# Editing a minibinder against a phage ABA sandwich domain

The target is the phage ABA sandwich domain-containing protein of Novosphingobium resinovorum.

Target sequence: MPWNATSTQIAEALRTADAPSREIDDRIWRWVNEKQWGVKGWRYDLEEAPRYTESVDAALTLLPLCDTGERFDYVLEHINGGLTIGCQVGTNDPDAVVFGCNDASAISRACLVAHHREFGR

Starting binder sequence: MRRRTKADDEAWREFMRALREIHAELTEAQQKEVIYVYEDLAAIAAYGGPLYDENGNVMNSTDILLLAAEIVRRRS

All structures and binding outcomes here are computed predictions, not measurements.

## The N-terminal loop and the patch around target Ile79

Are lysine in place of the binder's Arg2 and glutamate in place of its Gln31 expected to enhance or reduce affinity?

Result: Expected to reduce it greatly. In the starting design, Arg2 rests against the target's Phe72 and Gly90, while Gln31 hydrogen-bonds to target Asn80. The variant cannot be placed reliably, so its contacts are unknown, and the start remains the working design.

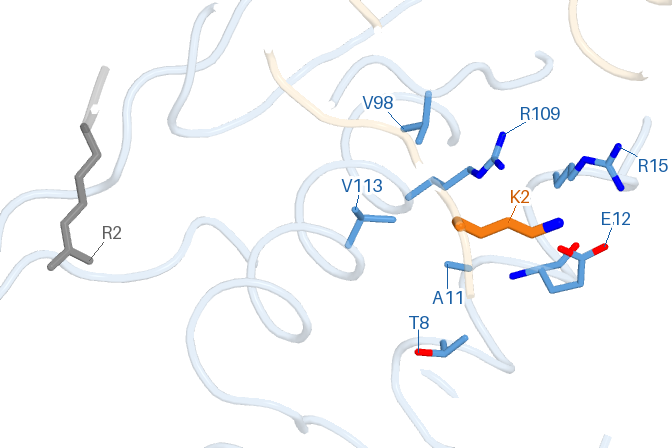
Lysine in place of Arg2, overlaid on the earlier pose, with the old side chain gray, the new orange, and target residues including Glu12 and Arg15 blue. Only one of the repeated predictions is pictured each time, with dashes for its possible hydrogen bonds; the text follows the consensus of the predictions, so the two can differ.

Do alanine in place of Phe15 and glutamate in place of Gln31 improve predicted binding?

Result: No, it is far worse, with no dependable pose. Alanine removes the ring that touched target Pro94. Both variants so far put a charge on binder position 31, which casts suspicion on glutamate without isolating it.

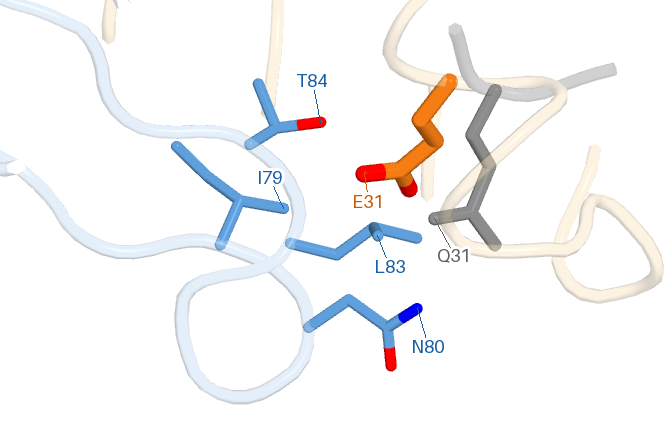
Glutamate in place of Gln31, overlaid on the earlier pose, with target Asn80 and Leu83.

Is predicted binding lower or higher with phenylalanine in place of His23 and aspartate in place of Tyr36?

Result: Much higher, and both edits enter the working design. Phe23 gives up histidine's hydrogen bond to target Thr84 but offers a nonpolar ring to that residue and neighboring Ile79. Asp36 keeps a backbone hydrogen bond to target Arg15 and adds a salt bridge. The binder also shifts, and its N-terminal loop gains hydrogen bonds to target Asp73. Either edit could be responsible.

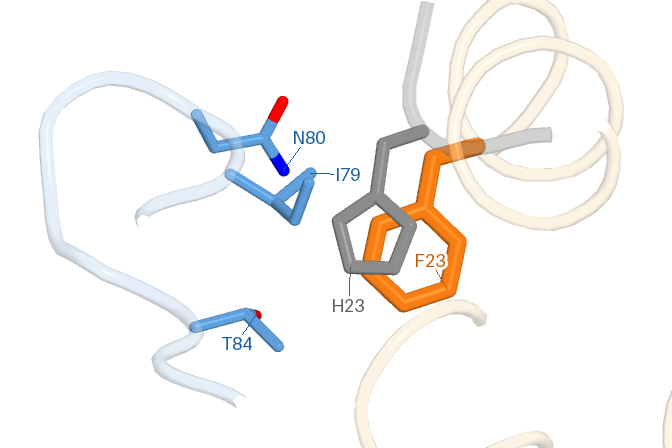
Phenylalanine in place of His23, with target Ile79, Asn80 and Thr84.

Should isoleucine in place of Arg3 and tyrosine in place of Glu28 enhance or reduce modelled affinity?

Result: A large reduction is expected. Arg3 only grazes the target's Glu70 and Asp73, and Glu28 lies against target Leu83. The variant has no trustworthy pose, and these modest contacts do not explain the drop.

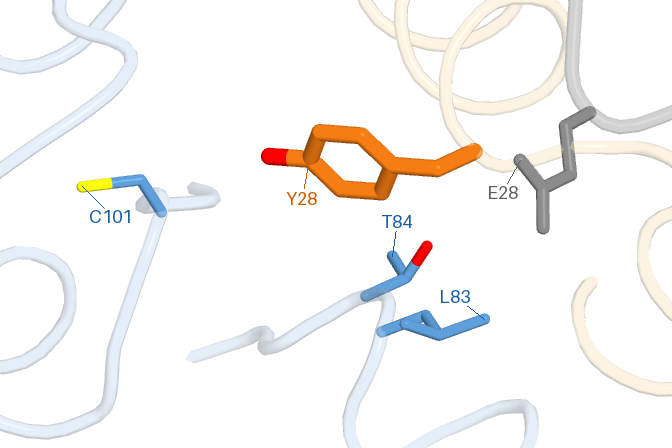
Tyrosine in place of Glu28, with target Leu83, Thr84 and Cys101.

Do tryptophan in place of Arg20 and isoleucine in place of Ala46 improve computed binding?

Result: No, it stays about the same, and neither is kept. Trp20 still touches target Ile79 but loses arginine's salt bridge to target Glu77. Ile46 reaches the target's Ala96 and Val113, whereas alanine only brushed its Asp95. Gains and losses may cancel.

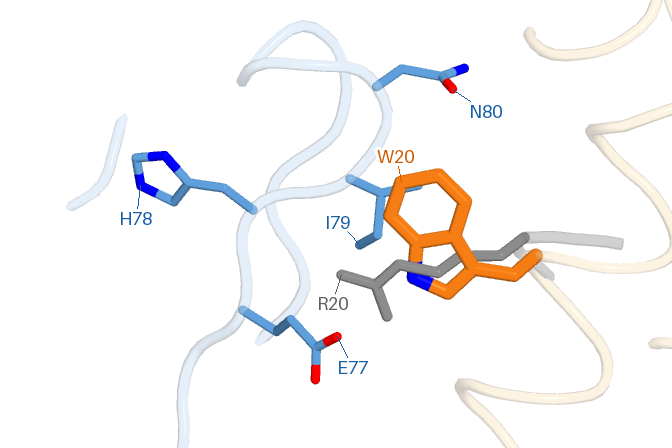
Tryptophan in place of Arg20, with target Glu77 and Ile79.

## The target's Pro94 loop and neighboring strands

Is modelled binding lower or higher with asparagine in place of Ser61?

Result: Higher, and Asn61 joins the working design. Serine hydrogen-bonds to the target backbone at Pro94 and Asp95. Asparagine stays against Pro94 but bonds to the target's Asn92 and Asp93 backbone. Its longer amide side chain probably suits this loop's polar groups better.

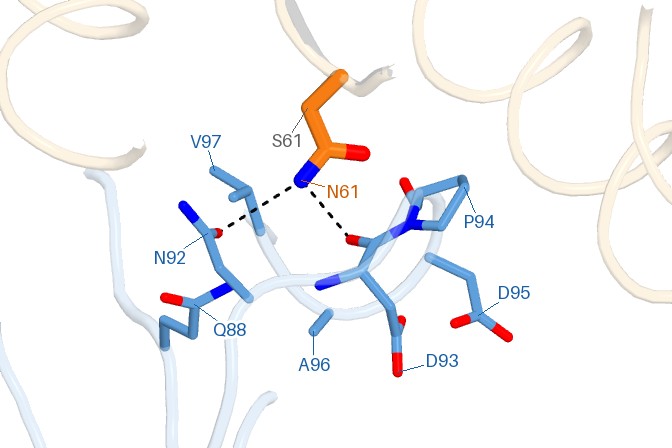
Asparagine in place of Ser61, with target Asn92, Asp93 and Pro94.

Are phenylalanine in place of Arg2 and methionine in place of Asp36 expected to strengthen or weaken affinity?

Result: Expected to weaken it sharply. The pose shifts, and Phe2 leaves the target's Cys66 and Phe72 for a surface including its Val75 and Thr91. Uncharged Met36 retains the backbone hydrogen bond to target Arg15 but loses the salt bridge. Either change could be costly.

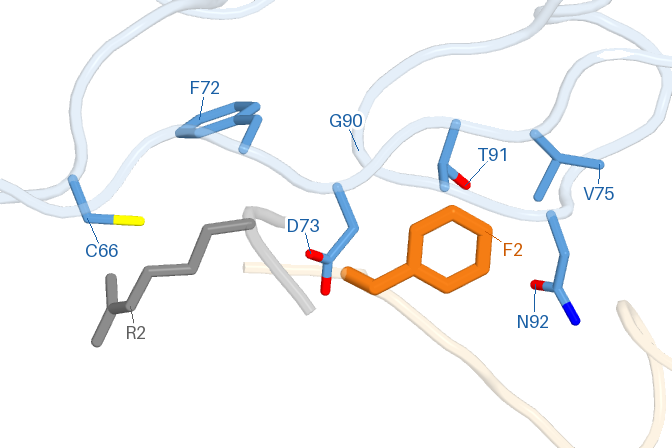
Phenylalanine in place of Arg2, with target Phe72, Val75 and Thr91.

Do arginine in place of Leu19 and aspartate in place of Ala42 make predicted binding better?

Result: No, much worse, and the variant's placement is uncertain. Leu19 sits against target Phe99, and Ala42 skims the target's Pro94 and Asp95. A charge in a hydrophobic contact and an acid beside another acid are both plausible liabilities.

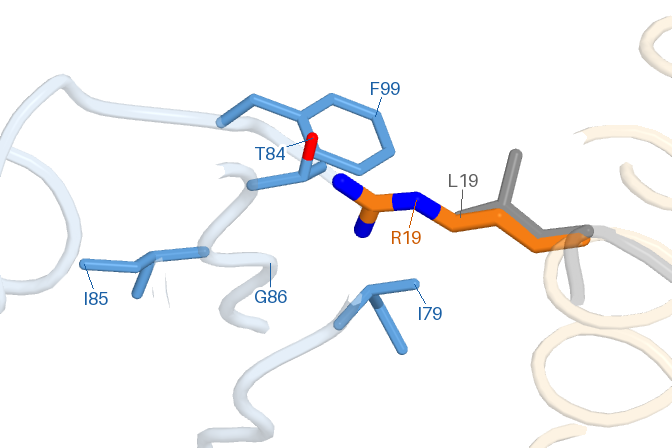
Arginine in place of Leu19, overlaid on the earlier pose, with target Ile79 and Phe99.

## Polar contacts at target Glu77, Asn80 and Arg15

Is computed binding lower or higher with lysine in place of Arg20 and serine in place of Gln31?

Result: Lower. Lys20 preserves the salt bridge to target Glu77 but loses contact with the target's Ile79 and His78 backbone. Ser31 appears too short to make glutamine's hydrogen bond to target Asn80.

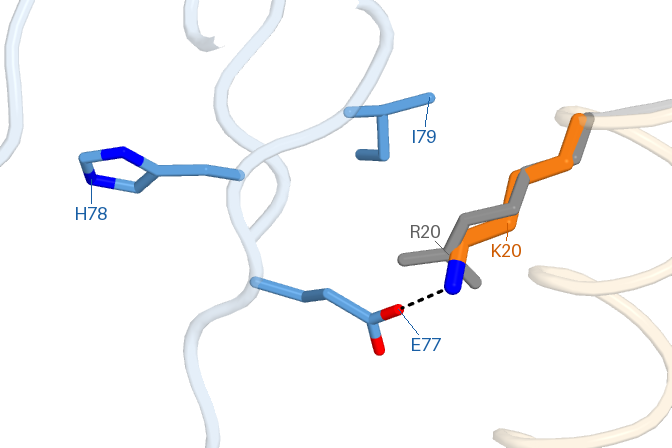
Lysine in place of Arg20, with target Glu77, His78 and Ile79.

Are leucine in place of Asp36 and proline in place of Glu39 expected to enhance or reduce affinity?

Result: Expected to reduce it severely, and no reliable pose emerges. Both original acids pair with target Arg15, and Glu39 also pairs with target Arg109. Neither replacement is charged, and proline may also distort the binder's second helix.

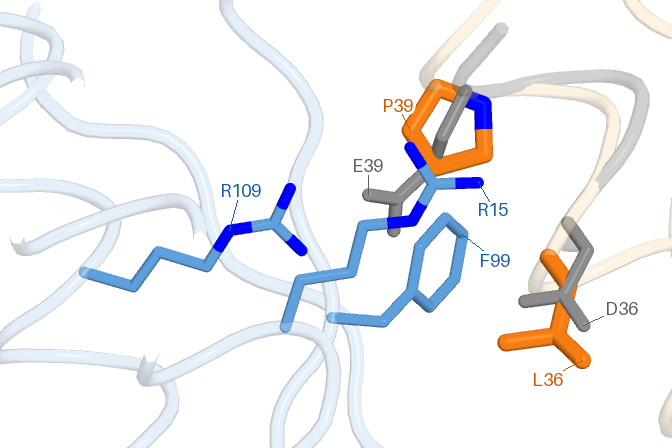
Leucine in place of Asp36 and proline in place of Glu39, overlaid on the earlier pose, with target Arg15 and Arg109.

Do tyrosine in place of Arg2 and lysine in place of Arg20 improve modelled binding?

Result: No, it is essentially unchanged, and the working design stands. Tyr2 reproduces arginine's contacts with the target's Cys66, Phe72 and Asp73. Lys20 holds both Glu77 and Ile79 of the target. Its tolerance here hints that the earlier loss with Lys20 owes more to Ser31.

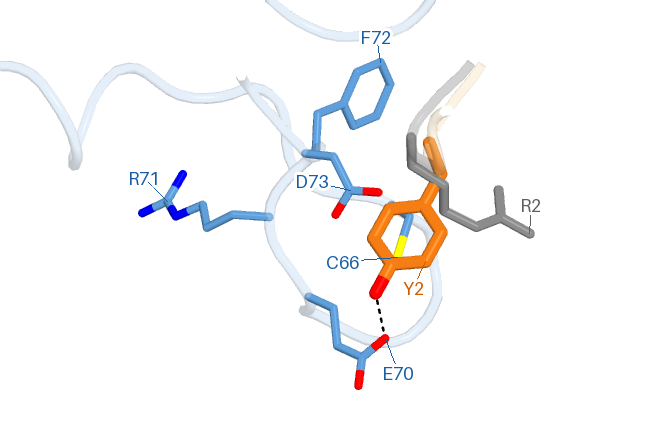
Tyrosine in place of Arg2, with target Cys66, Phe72 and Asp73.

Is predicted binding lower or higher with tyrosine in place of Asp8 and glutamate in place of Asp40?

Result: Lower. Tyr8 touches target Thr91, as aspartate did. Glu40 keeps its charge yet loses the salt bridge to target Arg15, and binder Asp36 loses its backbone bond to that arginine. Side-chain length may matter here alongside charge.

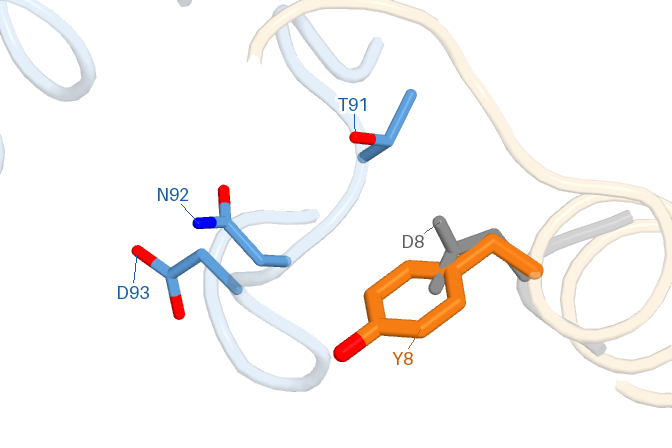
Tyrosine in place of Asp8, with target Thr91, Asn92 and Asp93.

## The binder's second helix and N-terminal loop

Should serine in place of Arg2 and tryptophan in place of Tyr38 raise or lower computed affinity?

Result: A steep fall is expected, with no credible pose. Serine offers little to replace arginine's packing against the target's Cys66 and Phe72. Tryptophan is bulkier than Tyr38, which lies against target Phe99, and lacks the hydroxyl that bonds to the target's Pro94 backbone. Either difference might matter.

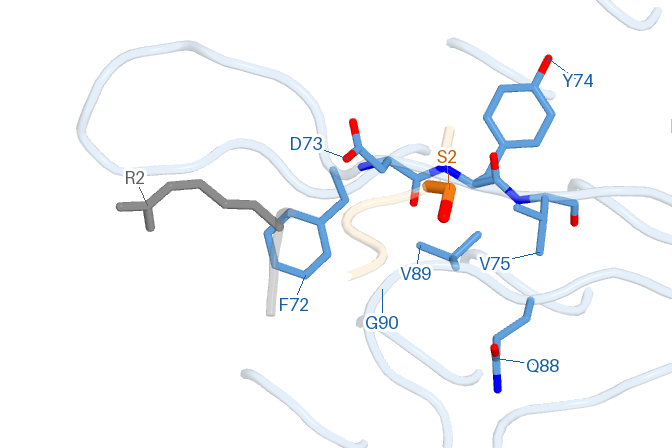
Serine in place of Arg2, overlaid on the earlier pose, with target Phe72 and Asp73.

Do aspartate in place of Glu39 and histidine in place of Ala43 improve predicted binding?

Result: Yes, it goes up, and the working design takes both. The shorter Asp39 maintains the salt bridges to the target's Arg15 and Arg109. His43 hydrogen-bonds to target Glu12, where alanine had no lasting contact. That bond is a plausible contributor, though the edits are not tested separately.

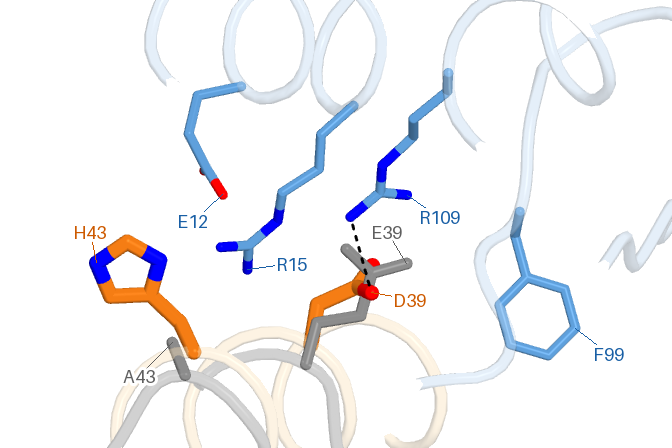
Aspartate in place of Glu39 and histidine in place of Ala43, with target Glu12, Arg15 and Arg109.

Is modelled binding lower or higher with tryptophan in place of Arg4?

Result: Lower. Tryptophan covers much the same surface, including the target's Asp73, Val75 and Gly90, but loses arginine's hydrogen bonds to target Gln88 and the Gly90 backbone. Binder Trp12 also loses packing against the target's Leu76 and Glu77. New contacts around target Pro94 apparently do not compensate.

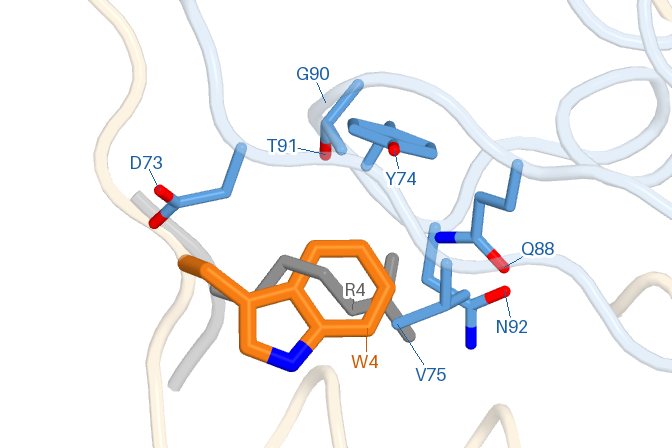
Tryptophan in place of Arg4, with target Val75, Gln88 and Gly90.

## Helix contacts at target Ile79, Arg15 and Asp95

Are asparagine in place of Phe23 and asparagine in place of Asp36 expected to enhance or reduce affinity?

Result: Expected to reduce it. Phe23 nestles against the target's Ile79 and Thr84, whereas Asn23 hardly reaches the surface. Asn36 retains the backbone bond to target Arg15. Lost ring packing is the more visible explanation, but removing a charge near that arginine could also count.

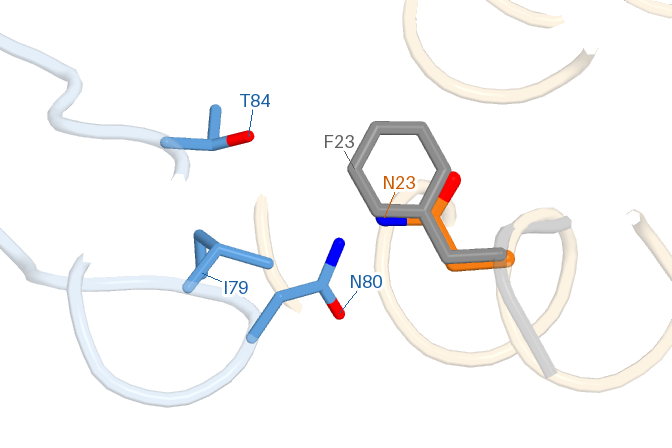
Asparagine in place of Phe23, with target Ile79, Asn80 and Thr84.

Do glutamate in place of Asp39 and leucine in place of Asn61 improve computed binding?

Result: No, it is worse. Glu39 pairs with target Arg109 but loses the salt bridge to target Arg15. In the working design, Asn61 now hydrogen-bonds to the target's Asp95 backbone, and leucine trades that bond for packing along the same loop. Either polar loss may contribute.

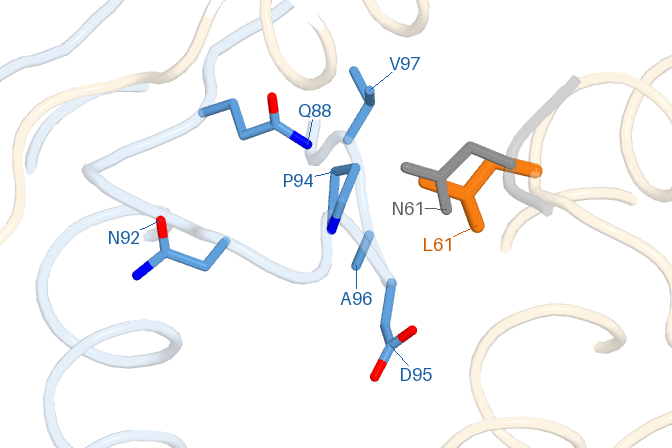
Leucine in place of Asn61, with target Pro94, Asp95 and Ala96.

## The whole interface

The best design carries Phe23, Asp36, Asp39, His43 and Asn61, and is predicted to bind far better than the start, with a confidently modelled interface.

Final binder sequence: MRRRTKADDEAWREFMRALREIFAELTEAQQKEVIDVYDDLAHIAAYGGPLYDENGNVMNNTDILLLAAEIVRRRS

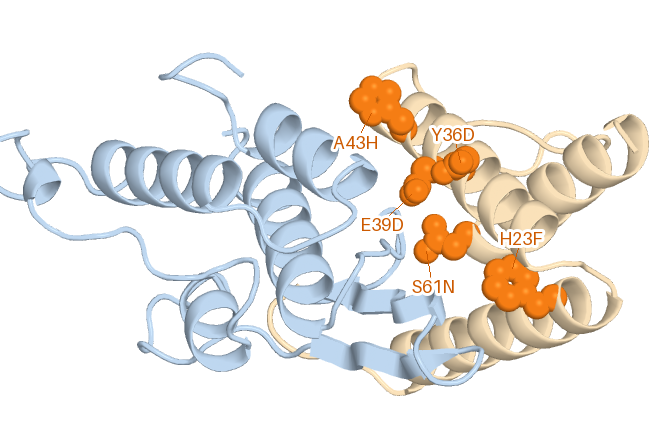
The final complex, with the target pale blue, the binder pale orange, and side chains that differ from the start as orange spheres.

The predictions favor a hydrophobic binder face of Trp12, Phe15, Met16, Leu19, Phe23, Ile35 and Tyr38 over the target strands bearing Ile79, Val97 and Phe99. Beside it, they favor short acids at binder positions 36, 39 and 40 around target Arg15, with Asp39 also reaching target Arg109.

Polar binder side chains complete the fit: Arg4 for target Gln88, a positive residue at 20 for target Glu77, Gln31 for target Asn80, His43 for target Glu12, and Asn61 for the target's Asp95 loop. Binder position 2 appears to accept arginine or tyrosine.

Although most evidence comes from paired edits, the predictions argue against removing the acids near target Arg15, putting charge into the hydrophobic face, shrinking its aromatic rings, placing proline in the second helix, or trading the hydrogen bonds of binder Arg4 and Asn61 for nonpolar bulk.